Mutations in a nanobody directed at the Holliday junction resolvase RecU

A tryptophan, the last residue of the chain, sits beside a group of largely hydrophobic strand residues on the target, the Holliday junction resolvase RecU from Pseudomonadota. A helix bearing both positive and negative charge and a loop carrying a phenylalanine complete the site. All structures and outcomes here come from computation, and no affinity has been measured.

Target sequence: MRNTGKPTERMFEGSIDALGKQGYYYRIKDAAAIKGLTGRVGTGVDATPSDYICAVKGTTFFCEVKSTQHATLFEFKMLQKGQNAHGKRIIAAGGNYLVMIHRMLTDEWFLVAKKTLVDHETATGRKSITWEELGTFRCTVEKTPAGTRPRW

Starting nanobody, 123 residues: QVQLQESGGGLVQAGGSLRLSCAASERLSGIDYVGWFRQAPGREREFLAQIMWSLGVKYYAESVKDRTTISRDNAKNTVYLEMNNLNADDTGIYFCAASRGYYGYKAEYFDYWGQGTQVTVSS

Predicted structure:
């Protein structure tokens, strides 16, 4: 596996591809990629709302996809500031915003509403959530030669 | 305030299946998750499954994932639990629960609870 930093994203994308007609994702390009596509120079582009827009089994949502090797917890700093601002607005509008978390040390996957993480921070005052606290959000997984991926 | 009512319990033969229903009094708007727990005599409540109400995303406890299905019917404000290949260890009171906010892995994080329905598995 190459060290381009995207094995988690490849496994995530593959998990949606496995759904055939029931799954769709669009990877949102960063600001530099958007400028290259549009040909516009010198204008700022706001942070993208998430890493992906997905449609799975009839439901559309924004999705962040993150991984970590932390032994005991997922740190909320892994969620990008600009995406946090977009996430709050999307949630307030009644939209769907999910976070797919890959626990690399155990090759486990967790799918949790961003609202759940915000509510956890509000309720506890902590900037993190333990793998144990995420336990009921653990995805079922499929094993592949390259590792596990979530099963939708 | 949401009221939850379980139904579908009773006596089931070993190797058989159960299908439980959890009907909400009216609207589940503002509810993030609906889940199922069970409690065997003398034991703590055990998480079985939950469903993210808005998106239908399903979660299962590892111990039961291979024989359990959670589903929902939005039009009826109802959540279902199906469990196959029952044995005596599945005997207990099955509870439906709902959460409006911080939720997860422990019963203490669910805000609303049904009265429970008894399931008894006979040999």
């Amino acid at each position: 596996m190459r060290n381009t930093g995207k094995p988690t994203e490849r496994m995530f994308e593959g998990s949606i591809d496995a759904l055939g007609k029931q799954g769709y994702y669009y990877r949102i390009k960063d600001a530099a990629a958007i400028k290259g596509l549009t040909g516009r120079v010198g204008t700022g582009v706001d942070a993208t709302p998430s890493d992906y827009i997905c449609a799975v089994k009839g439901t559309t949502f924004f999705c962040e996809v993150k991984s970590t090797q932390h032994a005991t917890l997922f740190e909320f700093k892994m969620l990008q500031k600009g995406q946090n601002a977009h996430g709050k607005r999307i949630i307030a509008a009644g939209g769907n915003y999910l976070v797919m978390i890959h626990r690399m040390l155990t090759d486990e996957w967790f799918l949790v509403a961003k609202k759940t993480l915000v509510d956890h921070e509000t309720a506890t005052g902590r900037k993190s959530i333990t793998w144990e606290e995420l336990g009921t959000f653990r995805c079922t997984v499929e094993k592949t030669p390259a590792g596990t991926r979530p099963r939708w | 305030q949401v009221q939850l009512q379980e139904s579908g319990g009773g006596l089931v033969q070993a190797g058989g299946s159960l299908r439980l229903s959890c009907a909400a009094s009216e609207r589940l708007s503002g509810i993030d998750y609906v889940g199922w727990f069970r409690q065997a005599p003398g034991r703590e409540r055990e998480f079985l499954a939950q469903i993210m109400w808005s998106l239908g995303v399903k979660y299962y406890a590892e111990s039961v994932k291979d024989r359990t299905t959670i589903s929902r019917d939005n039009a009826k404000n109802t959540v279902y639990l199906e469990m196959n290949n029952l044995n005596a260890d599945d005997t207990g009171i099955y509870f439906c629960a709902a959460s409006r906010g911080y939720y997860g892995y422990k019963a203490e994080y669910f805000d609303y609870w049904g009265q429970g329905t008894q399931v008894t598995v006979s040999s």

Numbering is sequential along each chain and follows no antibody scheme. In the starting model, the binder's CDR2 rests on the target's strands, while CDR1 and CDR3 meet the helix and the region around target T136 and F137. Each candidate is made from the baseline, the best design so far, and compared with it.

Candidate 1. Note on L55→G with Y103→S: predicted binding goes down sharply. Binder L55, in CDR2, lies against target T59, N96 and L98, whereas Y103, in CDR3, only grazes target T116 and F137. The candidate cannot be placed reliably on the target. Losing the leucine's hydrophobic surface is a plausible cause, but the two mutations are not separated.

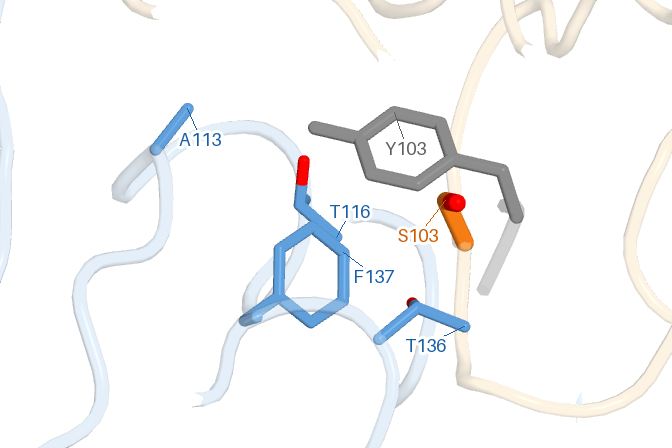
Binder Y103→S near target A113, T116, T136 and F137, with the old side chain gray, the new one orange and target residues blue. Throughout, dashed lines are the polar contacts of just the one model drawn; a bond that most other predictions lack is treated as absent in the text.

Candidate 2. The sequence containing Y33→T and Y105→S is predicted to bind more loosely. Binder Y33, in CDR1, contacts target F137, and Y105, in CDR3, contacts target E133 and T136. With both rings replaced, the model finds no dependable binding position. Short polar side chains may fail to reach these surfaces, though either mutation could be responsible.

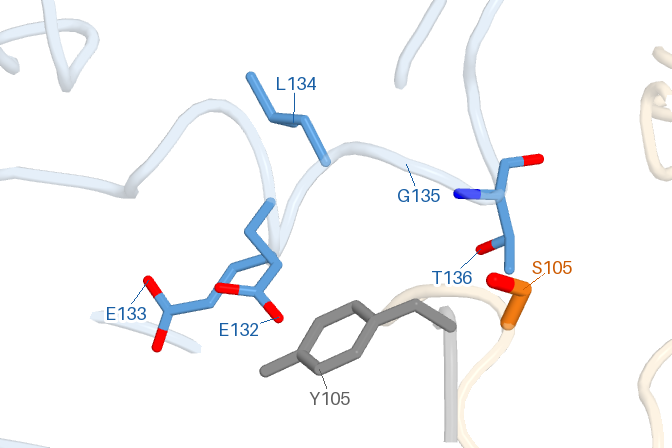
Y105→S near target E133 and T136, with the candidate superimposed on the earlier design's pose.

Candidate 3. Modelled binding under Y103→Q and Y105→F is roughly preserved, and the baseline stays. Binder Q103 makes no lasting contact. F105 retains the packing against target E133 and T136, and its backbone hydrogen-bonds to T136. Both the ring at 103 and the hydroxyl at 105 appear dispensable.

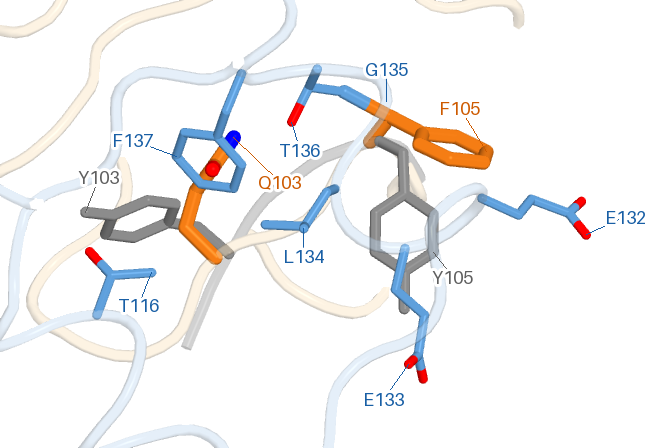
Y105→F and Y103→Q with target T116, E133, T136 and F137.

Candidate 4. With Y105→I alone, predicted binding goes down. The tyrosine's contacts with target E133 and T136 give way to an uncertain placement of the binder. In the starting design, where this position touches the target, a flat ring may fit better than a branched side chain.

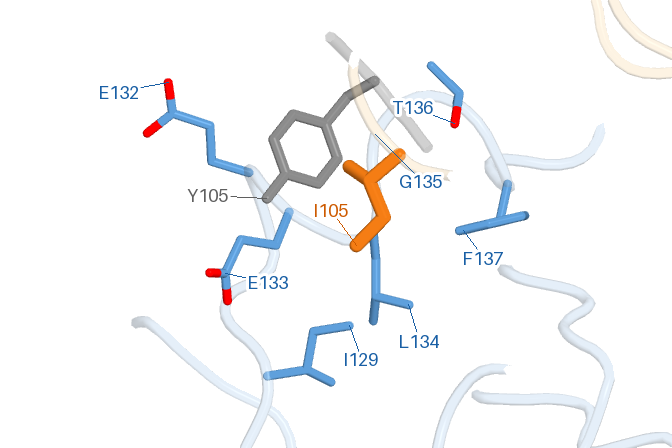
Y105→I near target E133, T136 and F137, overlaid on the earlier design's pose.

Candidate 5. The sequence containing D32→L is expected to bind about as tightly as the baseline and is not kept. Binder D32, in CDR1, forms a salt bridge with target K115 but lies near the like-charged target D119. Leucine still rests against K115, and the backbone of binder G101 gains a hydrogen bond to target T116. Removing an attraction together with a repulsion may leave little net change.

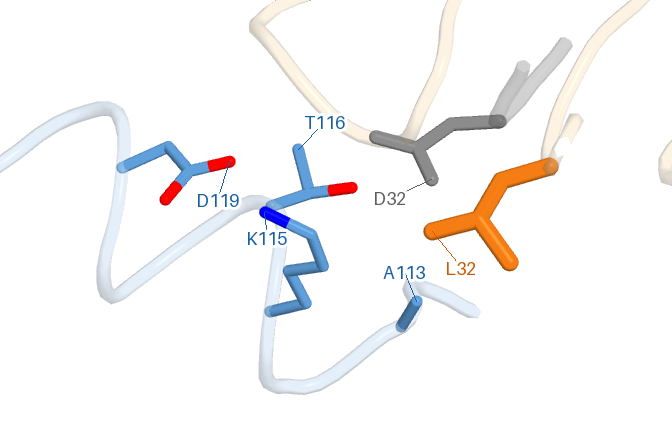
D32→L beside target K115, T116 and D119.

Candidate 6. Predicted binding under V57→Y and Y102→F is greatly improved, and both mutations enter the baseline. In CDR2, V57 contacts only target L111. The tyrosine also reaches target C139 and W152 and hydrogen-bonds to the backbone of R151, as suits a long ring with a polar tip. In CDR3, F102 merely brushes target D119, against which Y102 packs. Binder Y33 and M52 gain contacts with target T116 and V112, respectively. The contacts point to position 57, although this pair does not isolate it.

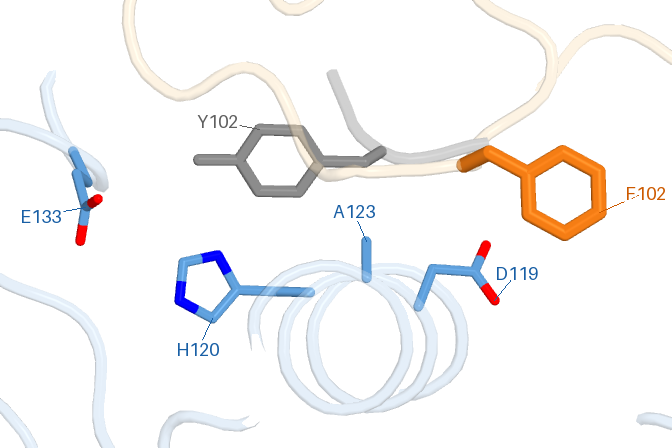
Y102→F with target D119, H120, A123 and E133.

Candidate 7. Note on Y105→K: computed binding goes up, and the lysine is carried forward. In the baseline from candidate 6, binder Y105 no longer touches the target consistently, and neither does its replacement. The contacts do not explain the gain.

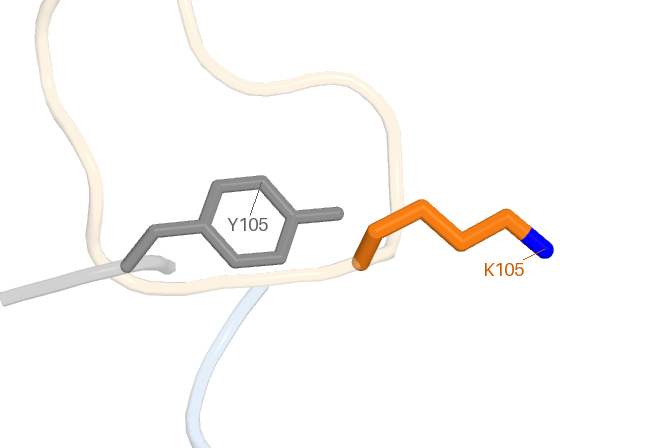
Y105→K, with the old binder overlaid on the new pose and no target residue near enough to draw.

Candidate 8. The sequence containing S54→G is predicted to bind more loosely. Binder S54, in CDR2, lightly touches target T59 and N96, and glycine keeps only the touch on T59. Binder D32 also loses its packing against target K115. Glycine's flexibility may unsettle the loop, since little direct contact is removed at this position.

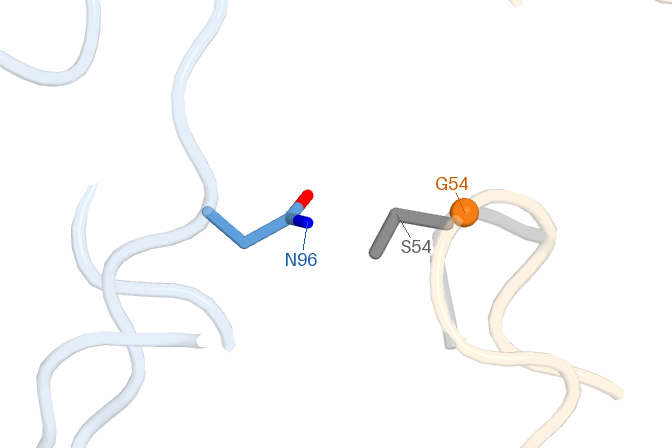
S54→G next to target N96.

Candidate 9. Modelled binding under D32→F is severely impaired. The aspartate pairs with target K115, whereas the phenylalanine candidate has no reliable bound arrangement. Because leucine is tolerated here in the starting design, the ring's bulk seems a likelier cause than the lost charge.

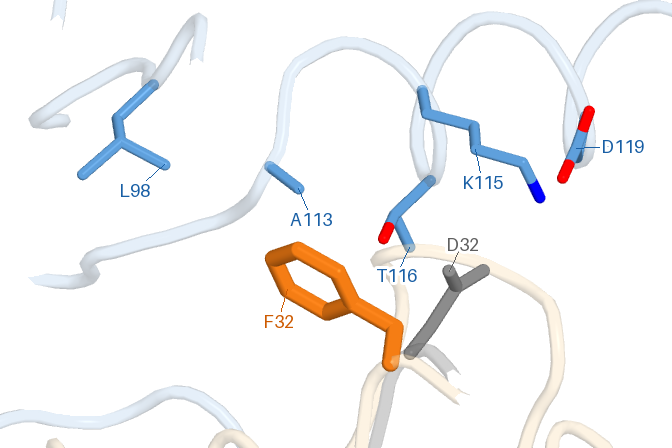
D32→F near target K115, T116 and D119, superimposed on the earlier design's pose.

Candidate 10. With G101→Q and K105→R, both in CDR3, predicted binding goes down. Binder position 101 skims target K115 and D119 before and after, and neither side chain at 105 holds a steady contact. Packing between binder D32 and target K115 disappears, which may contribute, but the loss cannot be assigned to either mutation.

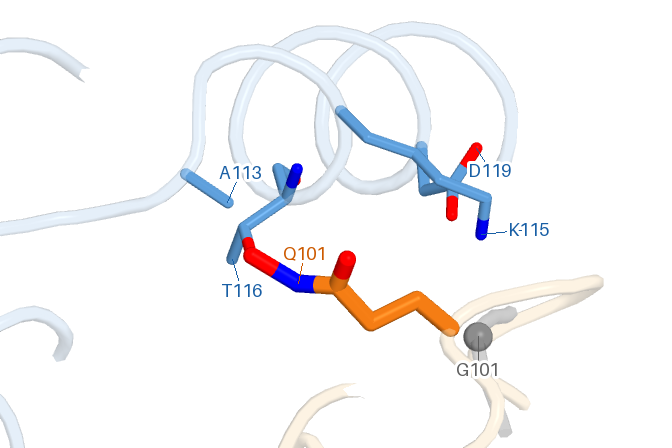
G101→Q with target A113, K115, T116 and D119.

Candidate 11. The sequence containing Y57→I is expected to bind far more loosely. Isoleucine keeps target L111 but loses C139, W152 and the hydrogen bond to R151. Its neighbours shift too: binder M52 leaves target L111 and V112, and binder L55 trades target F61 for N96 and a backbone hydrogen bond to T59. Hydrophobicity without the tyrosine's reach appears insufficient.

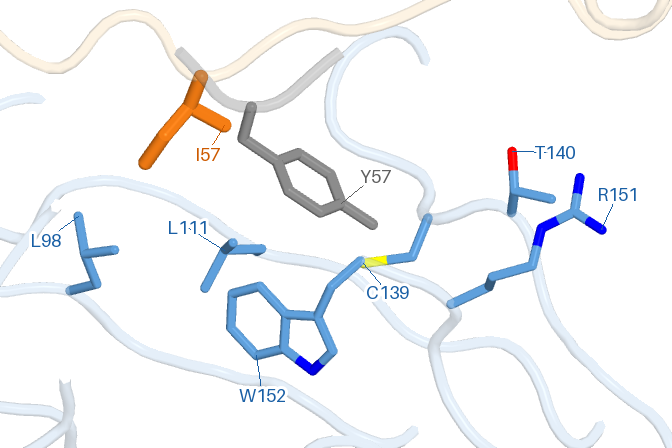
Y57→I among target L111, C139, R151 and W152.

Candidate 12. Predicted binding under Y57→V and F102→Y, which restore the starting residues, is strongly impaired. Binder V57 retains only target L111 from the tyrosine's partners. Binder F102 rests on target H120 in this baseline, while Y102 lies against D119 and A123. These helix contacts apparently cannot make up for those lost at 57.

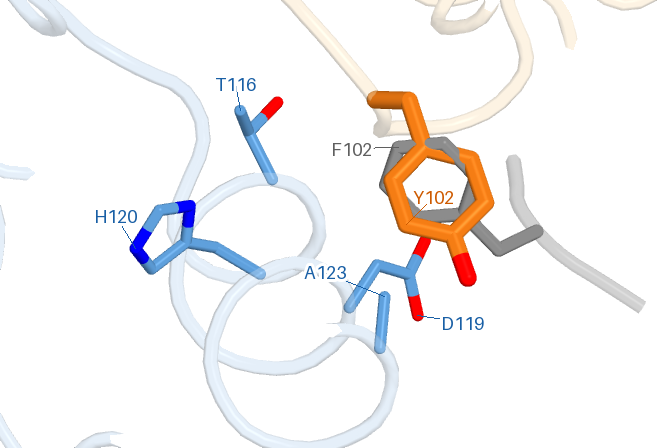
F102→Y near target D119, H120 and A123, with the old binder overlaid on the new pose.

Candidate 13. Note on Y109→K: computed binding stays about level, so the baseline keeps its tyrosine. Both side chains at this CDR3 position lie against target F137, and lysine adds a hydrogen bond to target T136. Its long carbon chain may stand in for the ring, with no net benefit from the added bond.

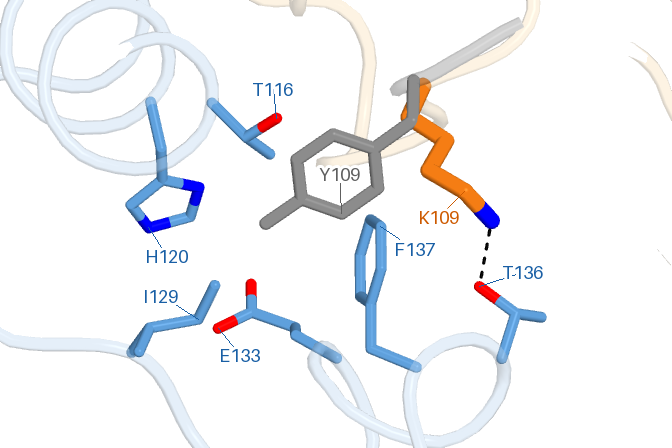
Y109→K with target E133, T136 and F137.

Candidate 14. The sequence containing Y57→V alone is predicted to bind far more loosely. Valine touches target L111 but not C139, R151 or W152, and binder M52 loses target V112. With binder F102 unchanged, this comparison isolates position 57 and supports the tyrosine as the main source of the gain in candidate 6.

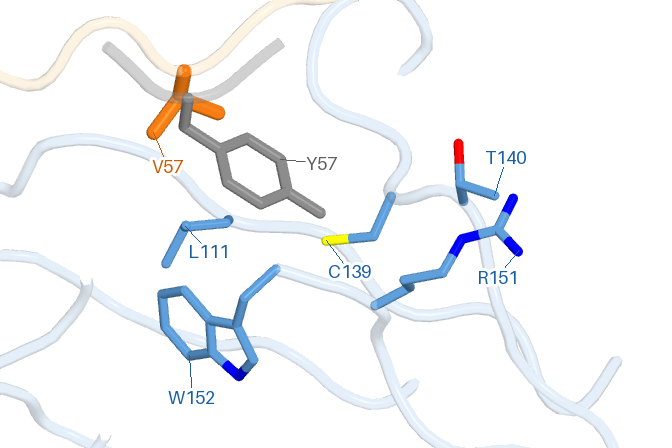
Y57→V among target L111, C139, R151 and W152.

Candidate 15. Modelled binding under Y33→L is severely impaired. In the baseline, binder Y33 lies against target F137 and hydrogen-bonds to target T116 and the backbone of A113. The leucine candidate has no trustworthy placement. Leucine offers neither a ring nor a hydroxyl, and this position probably benefits from both.

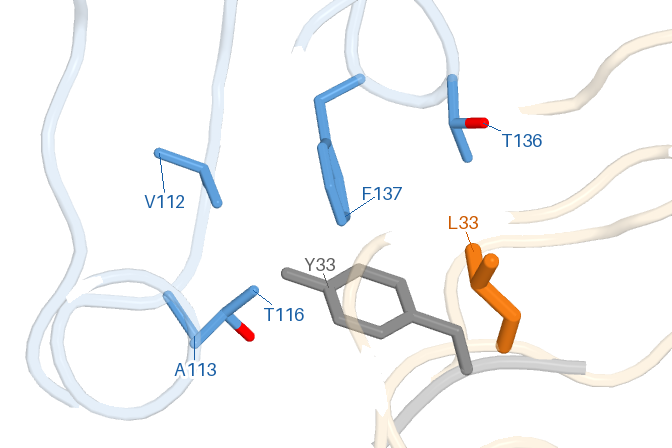
Y33→L near target A113, T116 and F137.

Candidate 16. With Y57→D, predicted binding goes down steeply. The tyrosine spans target L111, C139, R151 and W152, whereas the aspartate candidate cannot be positioned with confidence. A short, charged side chain probably covers little of this nonpolar patch and is costly to remove from water.

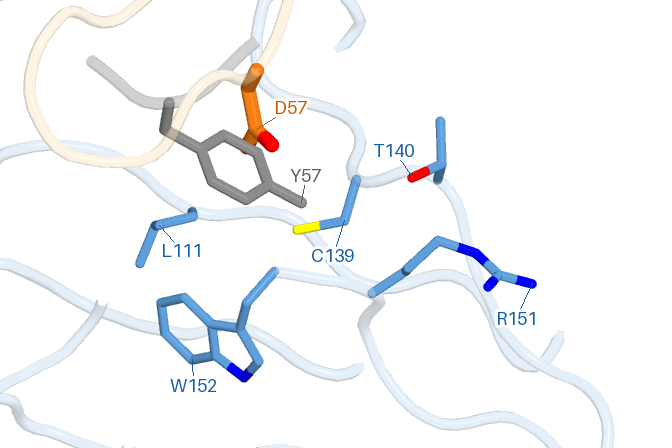
Y57→D beside target L111, C139, R151 and W152.

Candidate 17. The sequence containing L55→I is predicted to bind more tightly and becomes the baseline. Before the mutation, binder L55 contacts target T59, F61 and W152. Isoleucine keeps T59 and F61 and exchanges W152 for N96 and L98. The side chains are equal in size, so branching nearer the backbone may give a closer fit to the strands.

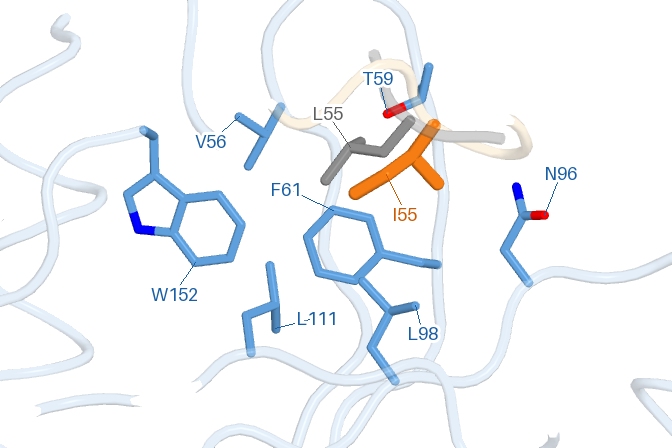
L55→I with target T59, F61, N96, L98 and W152.

Candidate 17 is the best design overall, carrying L55→I, V57→Y, Y102→F and Y105→K. Its predicted binding is far better than that of the starting nanobody, and its interface is modelled with confidence.

Final sequence: QVQLQESGGGLVQAGGSLRLSCAASERLSGIDYVGWFRQAPGREREFLAQIMWSIGYKYYAESVKDRTTISRDNAKNTVYLEMNNLNADDTGIYFCAASRGFYGKKAEYFDYWGQGTQVTVSS

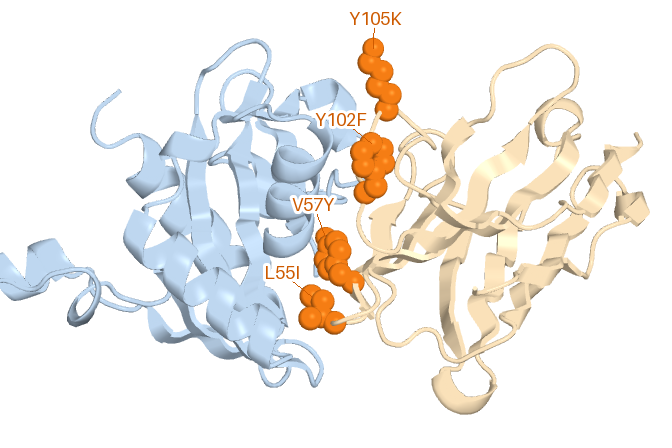
The final complex, with the target pale blue, the binder pale orange and side chains that differ from the start as orange spheres.

The predictions favor a binder whose CDR2 covers the target's strands with well-fitted hydrophobic side chains. The clearest preference is tyrosine at binder position 57, extending from target L111 to C139, W152 and the backbone of R151. Isoleucine suits binder position 55, against target T59, F61, N96 and L98. Binder M52 and Y59 also cover the strands, and framework F47 and Q50 hold target T136, although none of these is varied.

In CDR1, the predictions favor tyrosine at 33, which combines packing on target F137 with hydrogen bonds to A113 and T116. Binder position 32, facing target K115, accepts aspartate or, in the starting design, leucine. CDR3 appears more tolerant: F102 meets target A123, either tyrosine or lysine at 109 meets target F137, and lysine is favored at 105 once that position is out of contact.

The mutations to avoid, on these predictions, are short aliphatic or acidic side chains at binder position 57, leucine at 33, phenylalanine at 32 and glycine at 54, and probably glycine at 55 as well.